Fitting a minibinder to a bacterial response regulator

Covering a protein surface that mixes greasy side chains, charges and exposed backbone is a chemical compromise. Burying hydrocarbon pays, but polar groups that lose their water need new partners. That was the problem on this response regulatory domain-containing protein from Bacteroidota.

Target: MSIVQIIRVALIDDHDLLRGELCKCLESFGFQTIFEAENGKVALAKMEKCDTMPDVCILDVNMPVMNGIETAKFIKEKYPMIKILGFSINDDESDVLRMLQSGIDGYILKGADPDELKAALHVLYNGGRYFSPGVKEMAEQYFRDVH

Starting minibinder: MDPTEEMLAELNKMTKEELEKMLAPIQERWEEAKKAAESGDPGEIEWAKRVKKFGNTFNLGELIFAIQFRIKQLAAQ

Modelled complex:
């Protein structure tokens, strides 16, 4: 009998109905959604009330009120053990670089196969980094230069 | 009705085969936009941004994800 590891996630994305579909997808893969939030401000408020923290936050870049870049900085500052996976349509080099500088652990594009999302969450949970092929070279260069 | 809600409702009515046929040309356009974004040509880069960012309520990547997820749900039944 296998030991089942339940990875806890939070989903922070401003598109209400698509966020709901993503939550269903995550649960079908065996992840536990601790909370959903429509922006960074709501996410941080919910994190202050959580008895159980997420292992990984799935975080959109372009959100109103408090965007993904600002949100990543706050989460890493206050909850440094939480892994952050950027999940966005945005492959703009400047925005991806700003997300990397904010301390994210991974970044995948929303056009990715859902199985890529599943794999990325497991990698981040286990302490690794994951970047979609479209952003992977940029991310690898970033981490090389930071040394 | 919210256009997002309407689109999701339409996806839920489709068979796995219908969804796969719908997905193929959309994925092709998504890949064309990614290639154009990397081309170095300002006109192609701007076109790619419009295809990815400035559609209707959805962008193309979000639509692709929703279709792919629905296909996987049906395959699991």
């Amino acid at each position: 009998m296998s030991i089942v590891q339940i990875i806890r996630v939070a989903l922070i994305d401003d598109h209400d109905l698509l966020r709901g579909e993503l939550c269903k997808c995550l649960e079908s893969f065996g992840f536990q959604t601790i909370f959903e939030a429509e922006n960074g401000k709501v996410a941080l408020a919910k994190m202050e009330k959580c008895d159980t923290m997420p292992d990984v936050c799935i975080l959109d870049v372009n959100m109103p009120v408090m965007n993904g870049i600002e949100t990543a900085k706050f989460i890493k500052e206050k909850y440094p053990m939480i892994k952050i996976l950027g999940f966005s349509i945005n492959d703009d080099e400047s925005d991806v670089l700003r997300m990397l500088q904010s301390g994210i652990d991974g970044y995948i594009l929303k056009g990715a196969d859902p199985d890529e999302l599943k794999a990325a969450l497991h990698v981040l949970y286990n302490g690794g980094r994951y970047f979609s092929p479209g952003v992977k070279e940029m991310a690898e260069q970033y981490f090389r230069d930071v040394h | 009705m919210d256009p997002t809600e309407e689109m999701l409702a339409e996806l839920n009515k489709m068979t796995k085969e219908e969804l796969e046929k719908m997905l193929a040309p959309i994925q092709e356009r998504w890949e064309e936009a990614k290639k154009a974004a990397e081309s170095g040509d300002p006109g192609e880069i701007e076109w790619a941004k419009r295809v990815k960012k400035f559609g209707n309520t959805f962008n193309l990547g979000e639509l692709i994800f929703a279709i792919q997820f629905r296909i996987k749900q049906l395959a699991a039944q």

The structures were computed and every verdict on binding was inferred from them, with nothing measured. Each variant mutated the incumbent, the best binder so far, and was compared with it.

With T57->N, I64->Y and F65->I, the binder was predicted to bind less readily. Neither it nor the starting design settled into a reliable position on the target, so contacts could not explain the decline.

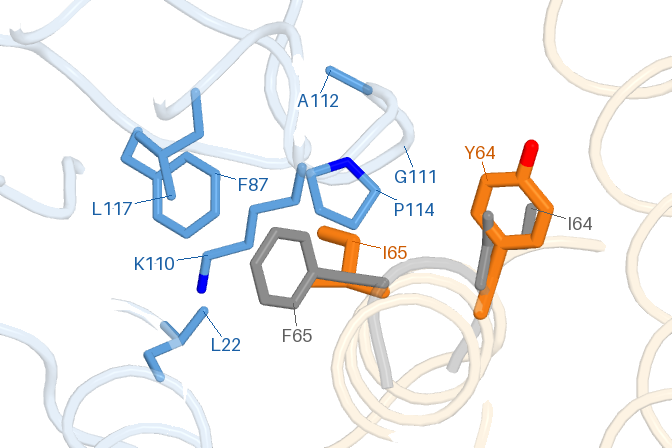
F65->I and I64->Y near target F87, G111 and P114, with old side chains gray, new ones orange and target residues blue. Dashes in these pictures mark polar contacts in a single prediction; the text counts only contacts that most of the models share.

K53->D left predicted recognition about the same. Reversing this loop charge still gave no trustworthy placement, and the starting design stayed.

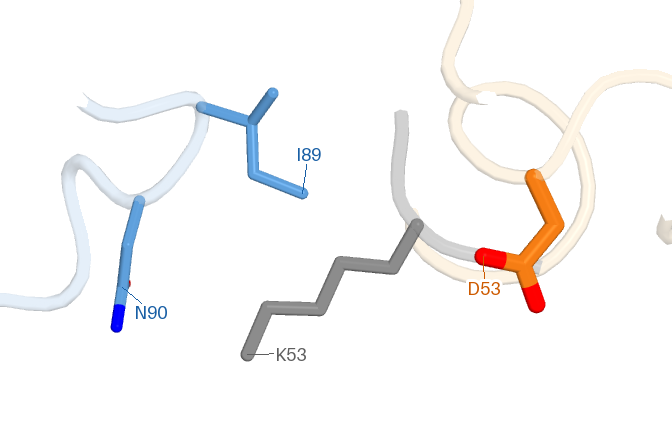
K53->D with target I89 and N90.

E38->K improved predicted affinity and became the incumbent. The binder now had a credible placement, with the lysine on helix 2 grazing target D91 and G134. Swapping a negative charge for a positive one beside an aspartate plausibly turned repulsion into attraction.

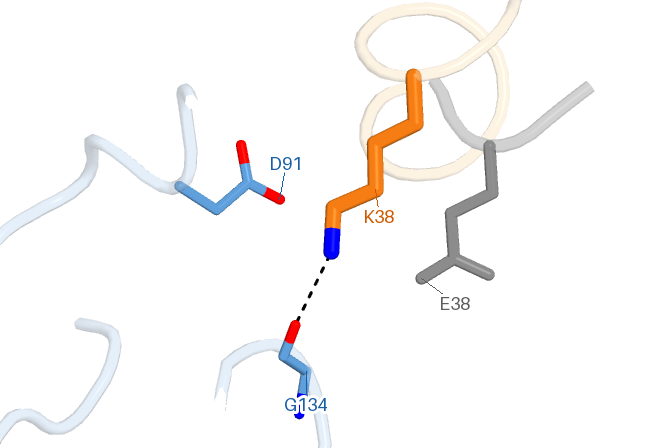
E38->K with target D91 and G134.

Carrying T4->A, the binder was expected to bind much as before. The threonine on helix 1 had rested against target L17, which alanine only brushed, so that contact seemed dispensable. The incumbent stayed.

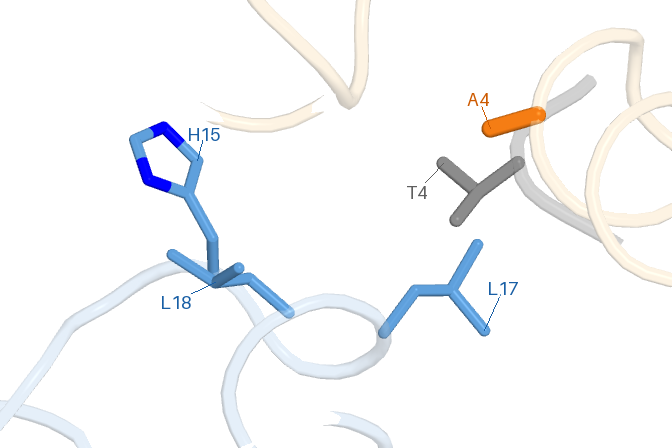
T4->A with target H15, L17 and L18.

Under E6->K, W30->H and N59->Y, modelled recognition was essentially unchanged, and none was kept. Position 6 made no lasting contact either way. Histidine gave up the tryptophan's packing on target I89 and G111, tyrosine met I89 as asparagine had, and binder T4 picked up target L18. Losses and gains may have cancelled.

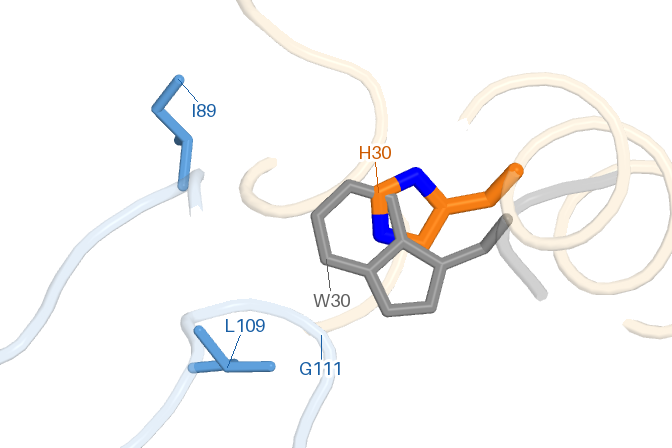
W30->H with target I89, L109 and G111.

A66->I raised predicted affinity and was adopted. Alanine on helix 4 had scarcely reached target L18, whereas isoleucine packed against both L18 and E21, probably filling spare room with hydrocarbon. Binder Q68 also gained a hydrogen bond to the backbone of target A112.

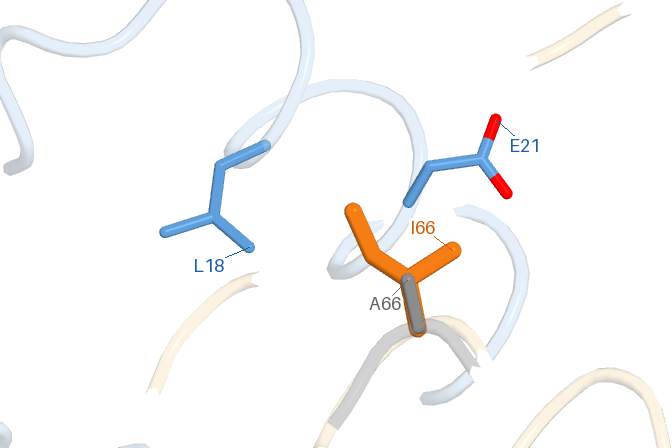
A66->I with target L18 and E21.

I26->V and N59->Y together were predicted to bind more readily, and both went forward. Position 26 stayed clear of the target, and loop position 59 still lay against target I89. Elsewhere, binder K72 left target F29 for P114 and a salt bridge with D113, while binder F58 lost target L18. The new charge pair may have helped, but neither mutation could be credited alone.

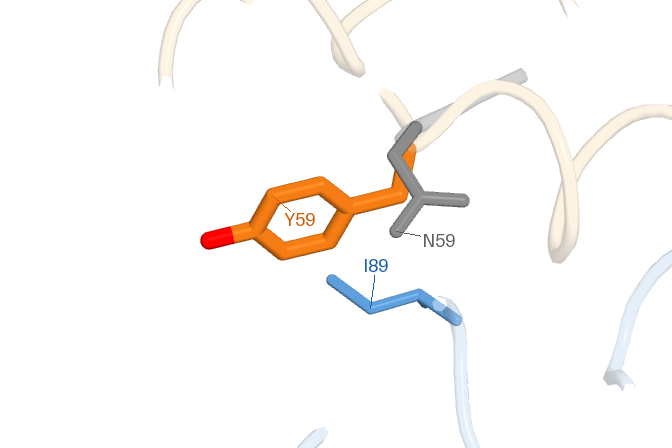
N59->Y with target I89.

K34->V weakened computed recognition and was dropped. Lysine on helix 2 had lightly touched target D91 and L109; valine only skimmed D91, and binder F58 lost target L17. A long, positive side chain probably suited the aspartate's neighbourhood better.

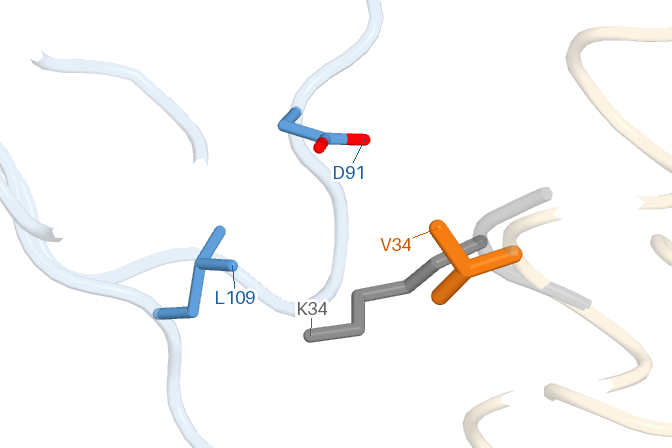
K34->V with target D91 and L109.

T4->A, A24->E and E31->A improved predicted affinity, giving a new incumbent. Position 4 again loosened its contact with target L17, and binder positions 24 and 31 had no stable target partners before or after. The contacts did not account for the gain.

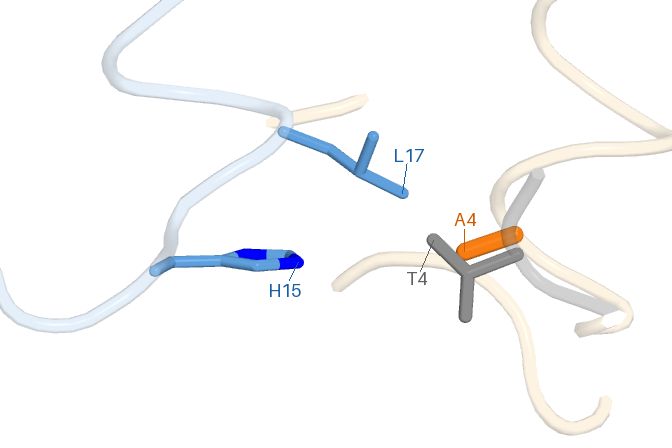
T4->A with target H15 and L17.

With L8->A, the binder was predicted to bind far less readily, so the leucine stayed. It had reached from helix 1 to pack against target E21, which alanine could not do, and new packing between binder E62 and target K110 did not compensate. Even glutamate has a hydrocarbon stem, and covering it appeared to matter.

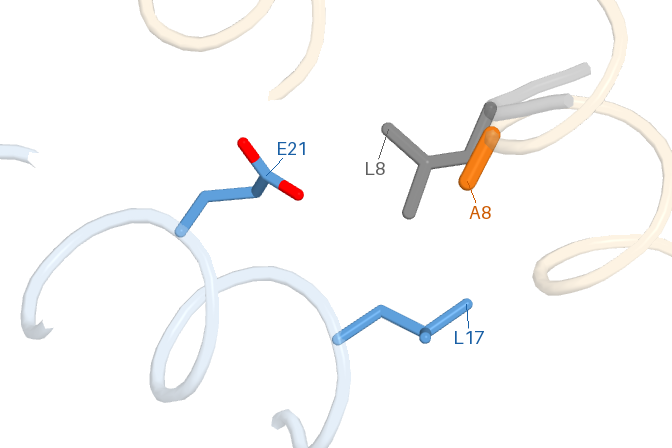
L8->A with target L17 and E21.

I64->H sharply reduced modelled recognition and was rejected. Like isoleucine, histidine on helix 4 packed on target G111, and it added a hydrogen bond to that backbone. The contact pattern alone did not explain the loss, though burying a polar ring may have cost more than the bond repaid.

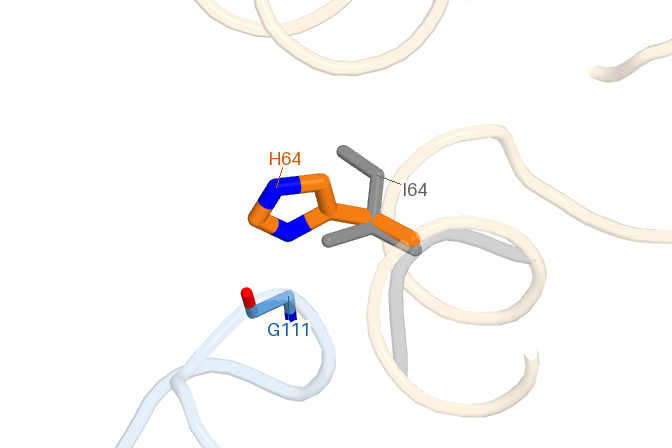
I64->H with target G111.

F69->Y left predicted affinity roughly level and was not adopted. The ring on helix 4 still lay on target K24 and C25, and the hydroxyl-bearing replacement added a hydrogen bond to the K24 backbone, with no evident benefit.

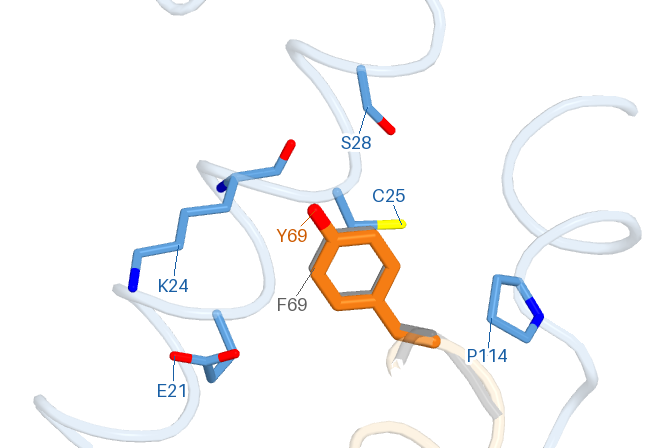
F69->Y with target E21, K24, C25 and S28.

Given L8->Q and F58->L, the binder was expected to bind much less readily, and both were discarded. Glutamine traded packing on target E21 for a hydrogen bond to it and packing on L17. At loop position 58, leucine kept target L17 but exchanged H15 for L18. Binder W30 also slid from target L109 and G111 to I89. Either mutation could have driven this rearrangement.

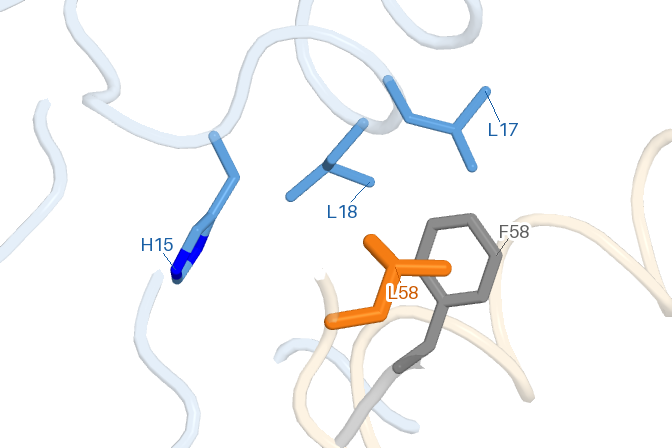
F58->L with target H15, L17 and L18.

I64->V with F69->L made predicted recognition far poorer, so the incumbent held. Valine still met target G111, but leucine kept C25 without K24, and binder F65 lost target C25. Smaller side chains probably left the surface underfilled, although their effects could not be separated.

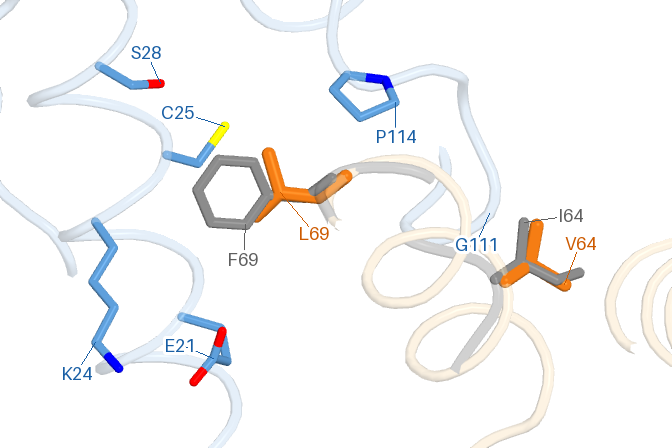
F69->L and I64->V with target K24, C25 and G111.

E5->L made little difference to predicted affinity and was left behind. Both side chains packed from helix 1 onto target L17, suggesting that glutamate's stem already supplied enough hydrocarbon.

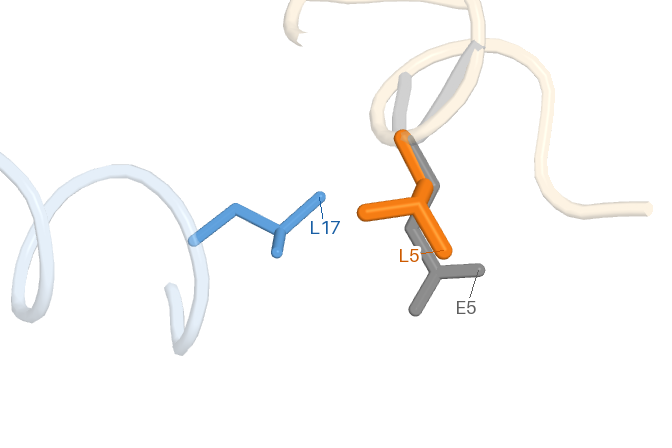
E5->L with target L17.

With I64->A and F65->I, the binder was modelled as binding far less readily, and neither was retained. Alanine hardly reached target G111. Phenylalanine on helix 4 had nested among target L22, C25, F87, P114 and L117, whereas isoleucine met only F87 and K110. Emptying that hydrophobic pocket was a likely cost, but both positions had shrunk at once.

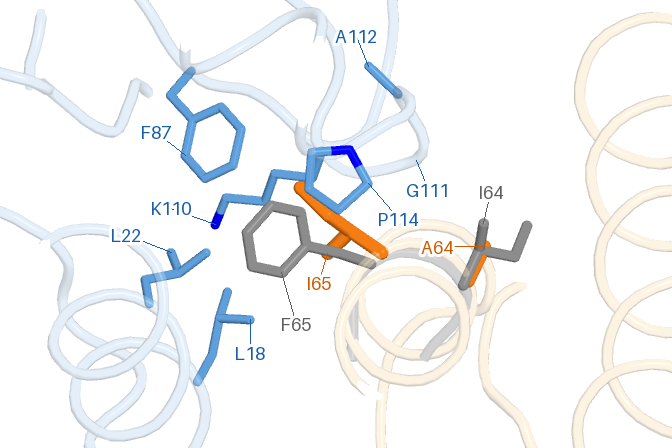
F65->I and I64->A with target L22, F87, G111 and P114.

Y59->H and E62->F greatly weakened computed recognition and were rejected. Histidine preserved the contact with target I89. Glutamate on helix 4 had formed a hydrogen bond to target H15 and a salt bridge with K110, while packing on H15, L18 and I89; phenylalanine kept only L18. Stranding those polar partners probably hurt, though the mutation was never tested alone.

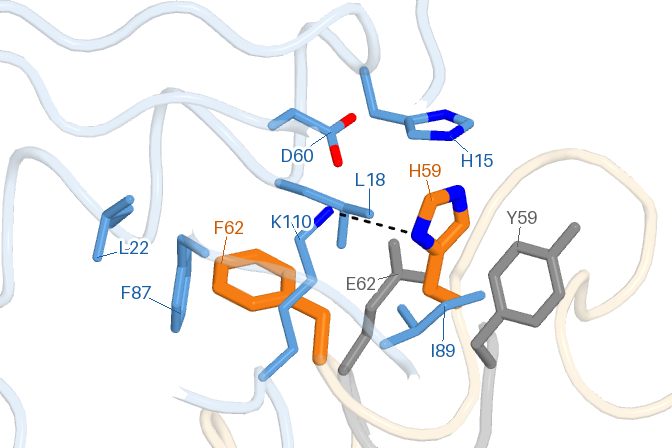
E62->F and Y59->H with target H15, L18, I89 and K110.

L8->P, I66->V and F69->N lowered predicted affinity, and the incumbent stood. Proline, which tends to disrupt helices, lost target E21 and merely grazed L17. Valine kept target E21 but lost L18. Asparagine kept target C25 and traded K24 for packing and a hydrogen bond on E21. Reduced hydrophobic cover fitted the decline, but did not explain why it was milder than with L8->A alone.

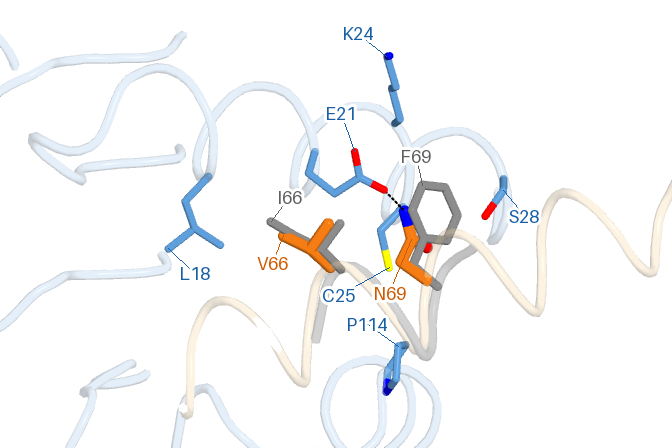
F69->N and I66->V with target L18, E21, K24 and C25.

The best design overall carried T4->A, A24->E, I26->V, E31->A, E38->K, N59->Y and A66->I. It was predicted to bind far better than the start, with a confidently modelled interface.

Final minibinder: MDPAEEMLAELNKMTKEELEKMLEPVQERWAEAKKAAKSGDPGEIEWAKRVKKFGNTFYLGELIFIIQFRIKQLAAQ

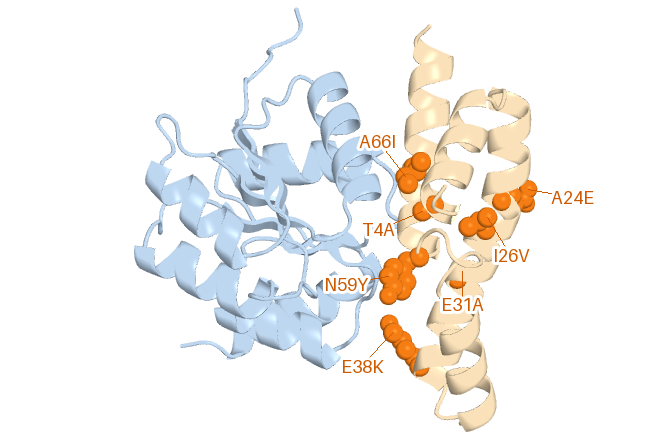
The final complex, with the target pale blue, the binder pale orange and side chains that differ from the start as orange spheres.

For this target, the predictions favored a well-filled hydrophobic centre built on binder helix 4: F65 in the pocket around target L22 and F87, I64 against target G111, I66 over target L18, and phenylalanine or tyrosine at 69 across target K24 and C25. Beside these, binder L8 covered target E21, while binder W30, F58 and Y59 lay against target L109, H15 and I89, respectively.

Around that centre, the models favored complementary polar groups: binder E62 between target H15 and K110, Q68 at the backbone of target A112, K34 and K38 near target D91, and K72 paired with target D113 and D115. Binder positions 4 and 5 tolerated the changes tried. The predictions argued against shrinking the central side chains or L8, stripping the charge from E62 or K34, and trading hydrophobic bulk for an extra hydrogen bond.